Minibinder mutations against a heme-binding protein

The starting design was a 94-residue minibinder that rested two helices and a strand against its target, a heme-binding protein.

Target sequence: MSVTASQADTIVKRALEVGRANKLQPLTVAVLDAGGHLVAFHKEDGASIFREAIARGKAMGALGLGTDSANLAKVAADRPAFIQSAFVATGGQIIPVPGGVLIKDHSGKVIGAVGISGDVSEADEACGIAGIRTAGLSCAAIKDGRDCHLKAHL

Starting binder: RRSFFTRAERRERFERAIRFYALFLELLADDDDEELFNYAARRFRRTIRDFRRFFAESGDDGDDIFRRFGVRPDDDDDFTLTFPSGRTVELERR

A model of the two together, with the target as the first chain:
């Protein structure tokens, strides 16, 4: 089972909406299916020319190594020679910084990945996660850590 | 340990992340996805913690960005974000 075109379009649209609402630098968003093929893509005006390769590489590295690119950032810090070798071996398809997020269905099965590049890596990742959630899908980062409770006062 | 970024570059990156998460939490306050809000809150709290650690090691202040969002730098358990709109968002650790 792979992410659908409709789900991928939703992911892209919401990721970009979050970026605009937060006044981020121009984003590039790529959604890959479970086979690593591009399903949806958008590059905002003003994004630098390497942002497509970076966004796709974040998503592809997550799929190929089976974990979010934020976790690959930890691997790169601990074992830089491995990450450099894998980058070369895959032809640039591993970008080990946050912003590549595995897309999971409700059963926890990986059905694709989203990659985002444009601003600080934390914001890139959060935009992708917001997109996944708006599409009614799941990801590992949502489940991590302790809960905080919202009390909004206006 | 050795950083790939200068001290000024690291400060700028922290400030951008803090601003992003604060605005993201404001955006999400109207959203019914509690899990997404909790994700943003955890990342915001972690970023604040890392920022405080960075300044403790550096001996620098960072109080101006905390005051902008009504964050009490010495409050480790709970804190309140106050936005220019007048809206407040209260984060409580469980």

The binder's first helix laid Phe20 and Phe24 against the target's helices around Asn22 and Ala126. Its second helix set Leu36 and Tyr39 near target Ile142, and its third strand paired with the target's strand from His149 to His153.

All structures here were computed models, and the binding outcomes were predictions drawn from them, not measurements. Each step mutated the incumbent, the best binder so far, and was compared with it.

Step 1. Tyr21Arg and Leu27Pro, both in the first helix, were together predicted to be severely damaging. The original side chains had rested on target Glu122 and Ala21, respectively, but the variant could not be placed reliably. Proline lacks the backbone NH that a helix needs, making it a plausible culprit, though the arginine may have contributed.

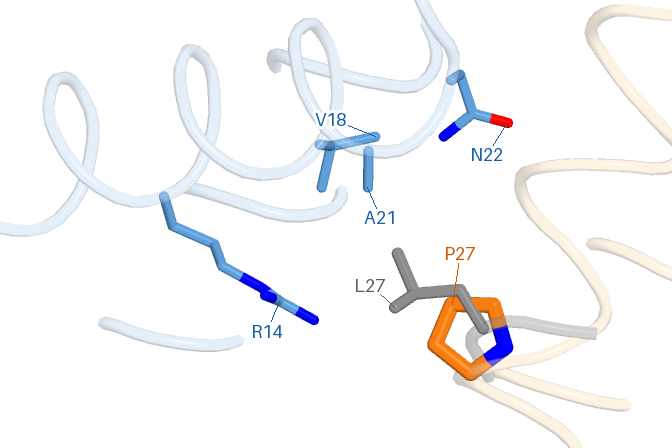
Leu27Pro overlaid on the earlier pose near target Arg14, Val18, Ala21 and Asn22, with the old side chain gray, the new one orange and target residues blue. Here and below, any dashes link polar atoms that lie close in one sampled model; the text counts only contacts that most of the models share.

Step 2. Arg94Gln, at the binder's tail, was predicted to be tolerated. Glutamine stayed against target His149, trading arginine's hydrogen bond to it for a backbone bond with target Asp147. Binder Arg42 also gained a salt bridge to Asp147, but the exchange brought no net advantage and was not kept.

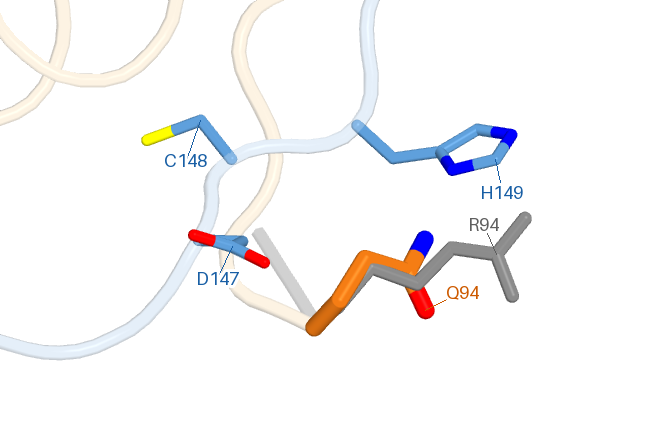
Arg94Gln with target Asp147, Cys148 and His149.

Step 3. The second-helix pair Tyr39Phe and Arg42Lys was predicted to be harmful and was dropped. Phenylalanine preserved the ring's packing but lost the hydrogen bond to target Glu125. Arginine had bonded to the target backbone at Ala141, Ile142 and Asp144; lysine retained only the Asp144 bond, adding a salt bridge to Asp147. Its compact amine probably could not span backbone oxygens as arginine's broad tip did, although either mutation could have caused the decline.

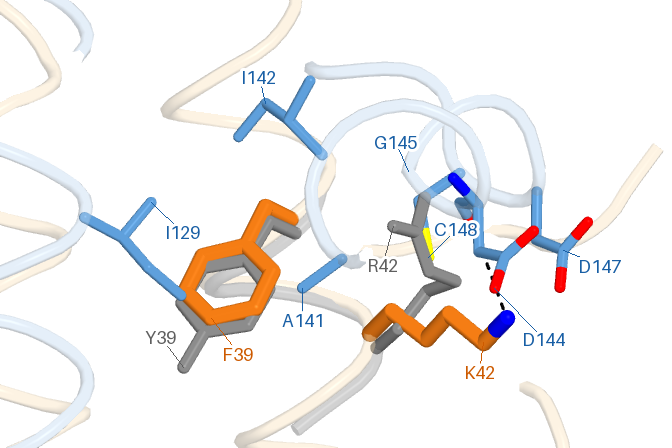
Tyr39Phe and Arg42Lys with target Ile129, Ala141, Ile142, Asp144 and Asp147.

Step 4. Leu23Met, in the first helix, was predicted to be harmless. Leucine had only grazed target Asn22, whereas the longer methionine settled against it. Nonpolar contact with a polar residue apparently offered little, and leucine stayed.

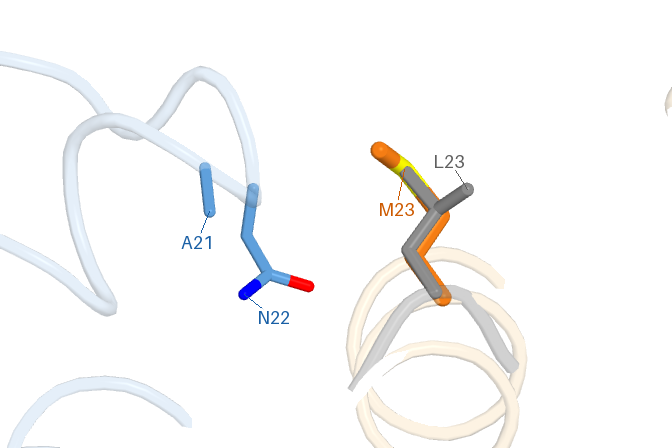
Leu23Met beside target Ala21 and Asn22.

Step 5. Arg13Tyr and Tyr21Phe, both in the first helix, were predicted to be advantageous, and this variant became the incumbent. Arg13 had hardly reached the target. Tyrosine packed against target Val120 and hydrogen-bonded to Glu122 and the Ser121 backbone, suiting a patch with both nonpolar and polar groups. Binder Phe21 added target Ala126 to its Glu122 contact. These gains seemingly outweighed the loss of binder Asp31's salt bridge and Asn38's hydrogen bond, but the credit belonged to the pair.

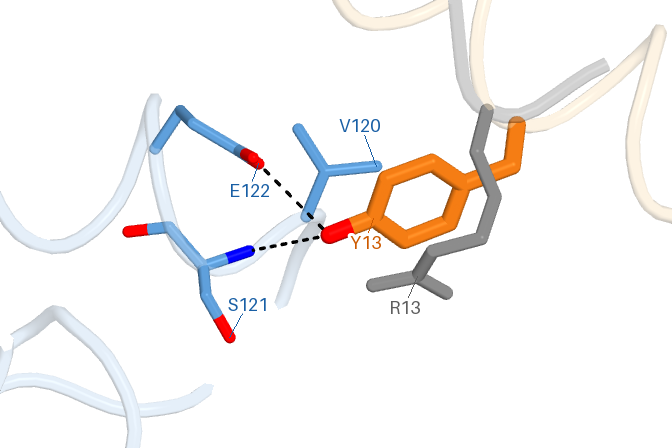
Arg13Tyr with target Val120, Ser121 and Glu122.

Step 6. Phe21Met in the first helix and Thr88Gln in the third strand were jointly predicted to be tolerated. Methionine gave up the ring's packing on target Glu122 and Ala126, while the backbone bond from position 88 moved from target His153 to Lys151. A ring at 21 thus seemed dispensable in this combination. Neither mutation was retained.

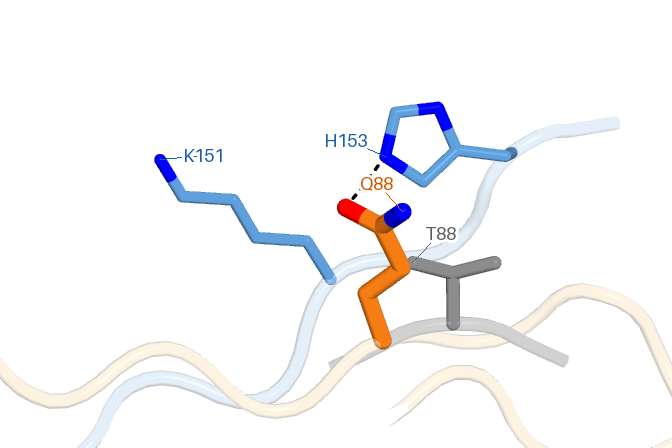
Thr88Gln with target Lys151 and His153.

Step 7. For Asp76Pro, in a binder loop, the prediction was neutral. Neither residue made lasting contact with the target, yet the pose shifted. Binder Asp31 regained its salt bridge to target Arg14, while the second helix lost contacts with target Ala141, Cys148 and Leu150. Proline's rigidity may have acted indirectly. The incumbent stood.

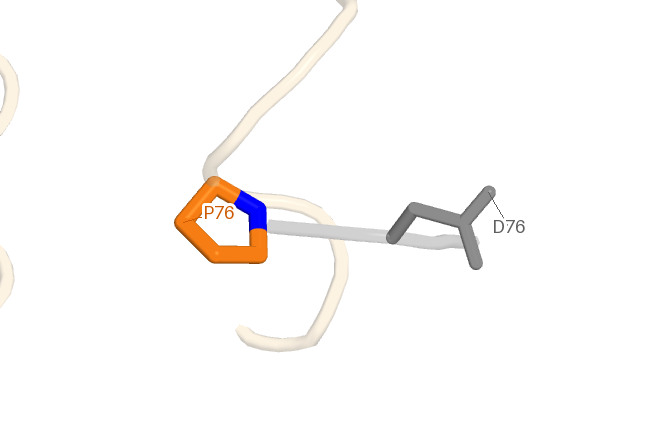
Asp76Pro, with the old binder overlaid on the new pose and no target residue near enough to draw.

Step 8. Leu36Met, in the second helix, was predicted to be harmless but was not adopted. Methionine kept leucine's contacts with target Ala130 and Ile142 and reached Ile129, while binder Phe24 lost touch with Ala130. This nonpolar patch appeared to accept either aliphatic shape.

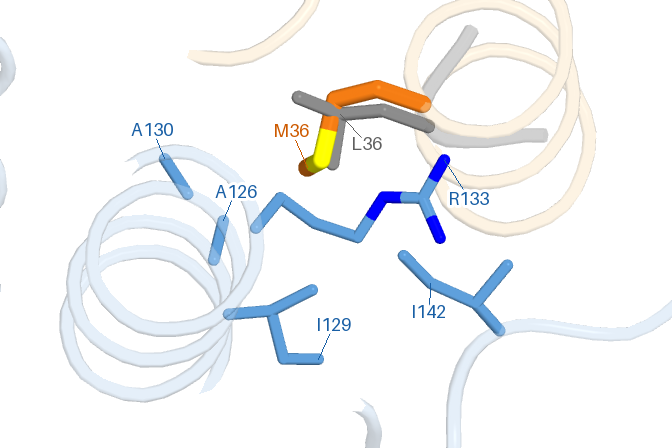
Leu36Met with target Ile129, Ala130 and Ile142.

Step 9. Arg16His, in the first helix, was predicted to be damaging, so arginine remained. Its salt bridge to target Asp119 had given way to a hydrogen bond and packing against Asp119 and Val120. Histidine is shorter, stiffer and mostly uncharged, and may have suited the surroundings of this acidic loop less well despite touching it closely.

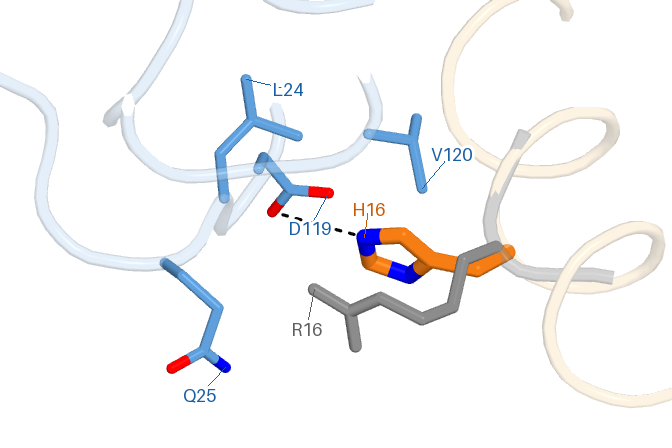
Arg16His with target Leu24, Gln25, Asp119 and Val120.

Step 10. Combining Tyr39Phe in the second helix with Gly62Ala in a loop was predicted to be harmful. The ring again lost its bond to target Glu125, and binder Arg42 exchanged a backbone bond at target Ala141 for one at Arg146. Position 62 made no persistent target contact, but replacing flexible glycine can strain a loop. The cause remained unresolved, and both mutations were discarded.

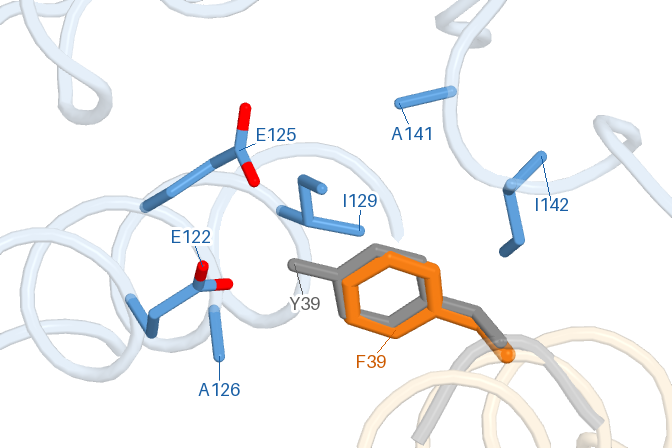
Tyr39Phe with target Glu125, Ala126, Ile129, Ala141 and Ile142.

Step 11. Phe20Leu, in the first helix, was predicted to be severely harmful and was rejected. The ring had nestled among target Val18, Asn22, Leu24, Ala123 and Ala126; with leucine, no dependable binding arrangement emerged. A smaller, branched side chain probably could not fill that space.

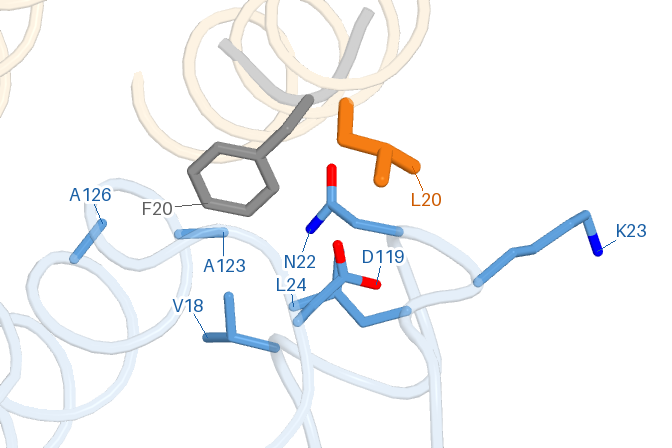
Phe20Leu overlaid on the earlier pose, with target Val18, Asn22, Leu24, Ala123 and Ala126.

Step 12. Phe20Met was predicted to be severely damaging and was set aside. Methionine is flexible and nonpolar, yet it too left the binder's placement uncertain. Together with the leucine result, this suggested that the site between target Leu24 and Ala126 needed a broad, flat ring.

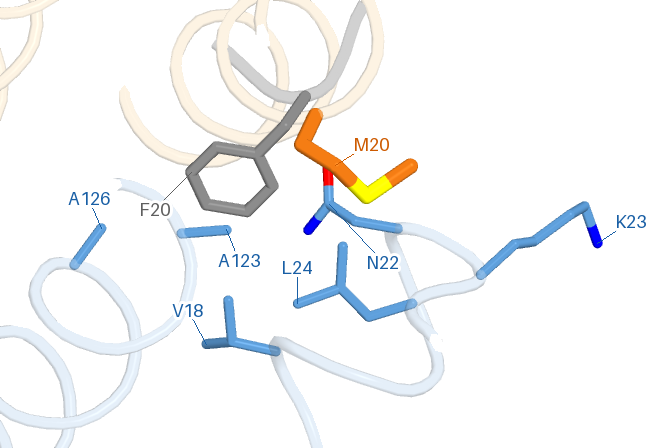
Phe20Met overlaid on the earlier pose, with target Val18, Asn22, Leu24, Ala123 and Ala126.

Step 13. Phe20Met with Arg42Asn was predicted to be very harmful, leaving the incumbent in place. No credible complex was obtained. Short asparagine would be unlikely to reproduce arginine's bonds to the target backbone from Ala141 to Asp144, but Phe20Met alone had been enough to unsettle the pose, so its effect could not be judged.

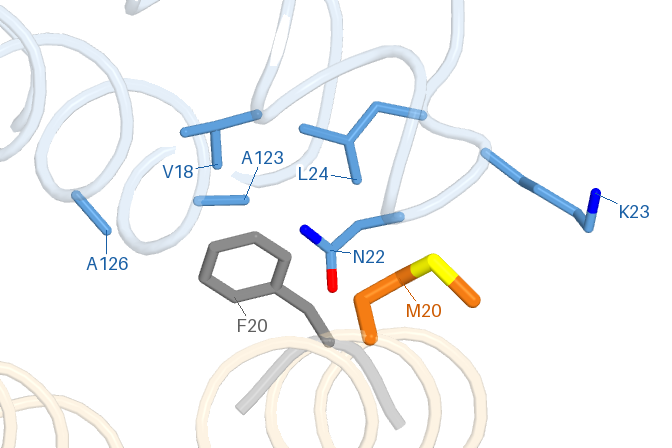
Phe20Met overlaid on the earlier pose, with target Val18, Leu24, Ala123 and Ala126.

Step 14. Arg16Lys was predicted to be tolerated, though it was not carried forward. Lysine lost the salt bridge to target Asp119 and lay against Val120, while binder Glu92 gained a bridge to target Lys151. The Asp119 bridge therefore seemed nonessential. Length, flexibility or general positive charge may explain why lysine fared better than histidine.

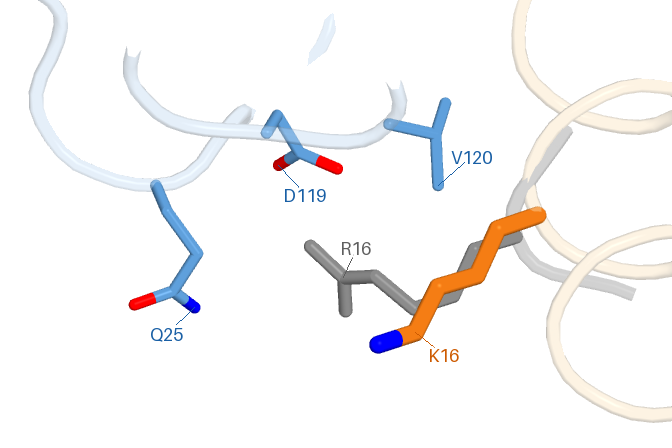
Arg16Lys with target Gln25, Asp119 and Val120.

Step 15. Leu27Phe, in the first helix, was predicted to be helpful and gave a new incumbent. Leucine had merely brushed the target, whereas phenylalanine packed against target Arg14, Val18 and Ala21. Binder Phe24 also gained packing on target Asn22 and lost it on Ala130. The larger ring probably covered helix surface that leucine could scarcely reach.

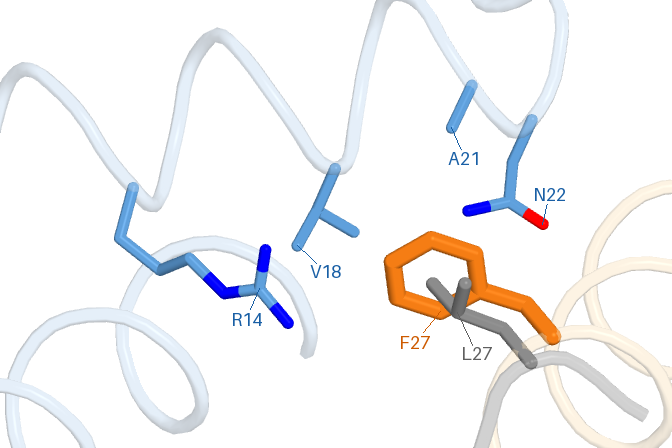
Leu27Phe with target Arg14, Val18, Ala21 and Asn22.

Step 16. Glu35Ala and Tyr39Phe, both in the second helix, were together predicted to be harmless, and the incumbent was retained. Alanine gave up a salt bridge to target Arg133 and most contact with Ile142. Phenylalanine kept its packing but again lost the bond to target Glu125. The contacts did not explain why this pair fared better than those in steps 3 and 10, but the tyrosine hydroxyl was evidently not always needed.

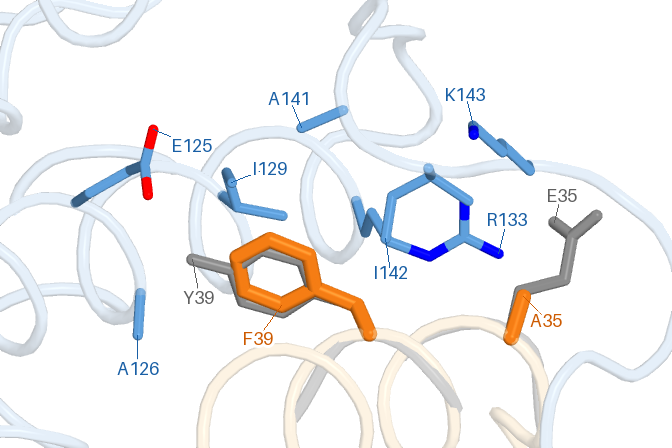
Glu35Ala and Tyr39Phe with target Glu125, Ile129, Arg133 and Ile142.

The best design came from step 15 and carried Arg13Tyr, Tyr21Phe and Leu27Phe. It was predicted to bind better than the starting design, with a confidently modeled interface.

Final binder: RRSFFTRAERREYFERAIRFFALFLEFLADDDDEELFNYAARRFRRTIRDFRRFFAESGDDGDDIFRRFGVRPDDDDDFTLTFPSGRTVELERR

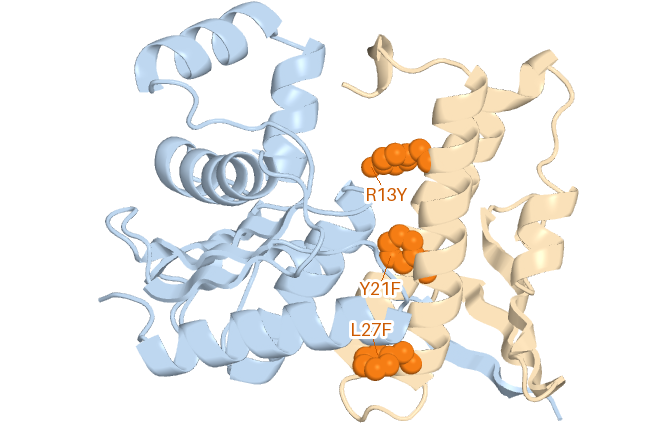
The final complex, with the target pale blue, the binder pale orange and side chains differing from the start as orange spheres.

For this target, the predictions favored aromatic side chains along the binder's first helix. The clearest need was phenylalanine at 20, between target Leu24 and Ala126. Phenylalanine at 27 helped by covering target Val18 and Ala21, and tyrosine at 13 helped in combination with phenylalanine at 21. Position 16 accepted a long, positive side chain near target Asp119.

On the second helix, the models supported leucine or methionine at 36 and a ring at 39 against the target's nonpolar patch around Ile129 and Ile142. Tyr39 and Arg42 remained the safer choices, although neither was tested alone. Binder Phe24 and the third strand also lined the interface, but their importance was not isolated. The predictions argued against aliphatic replacements at 20, histidine at 16, and arginine at 21 combined with proline at 27.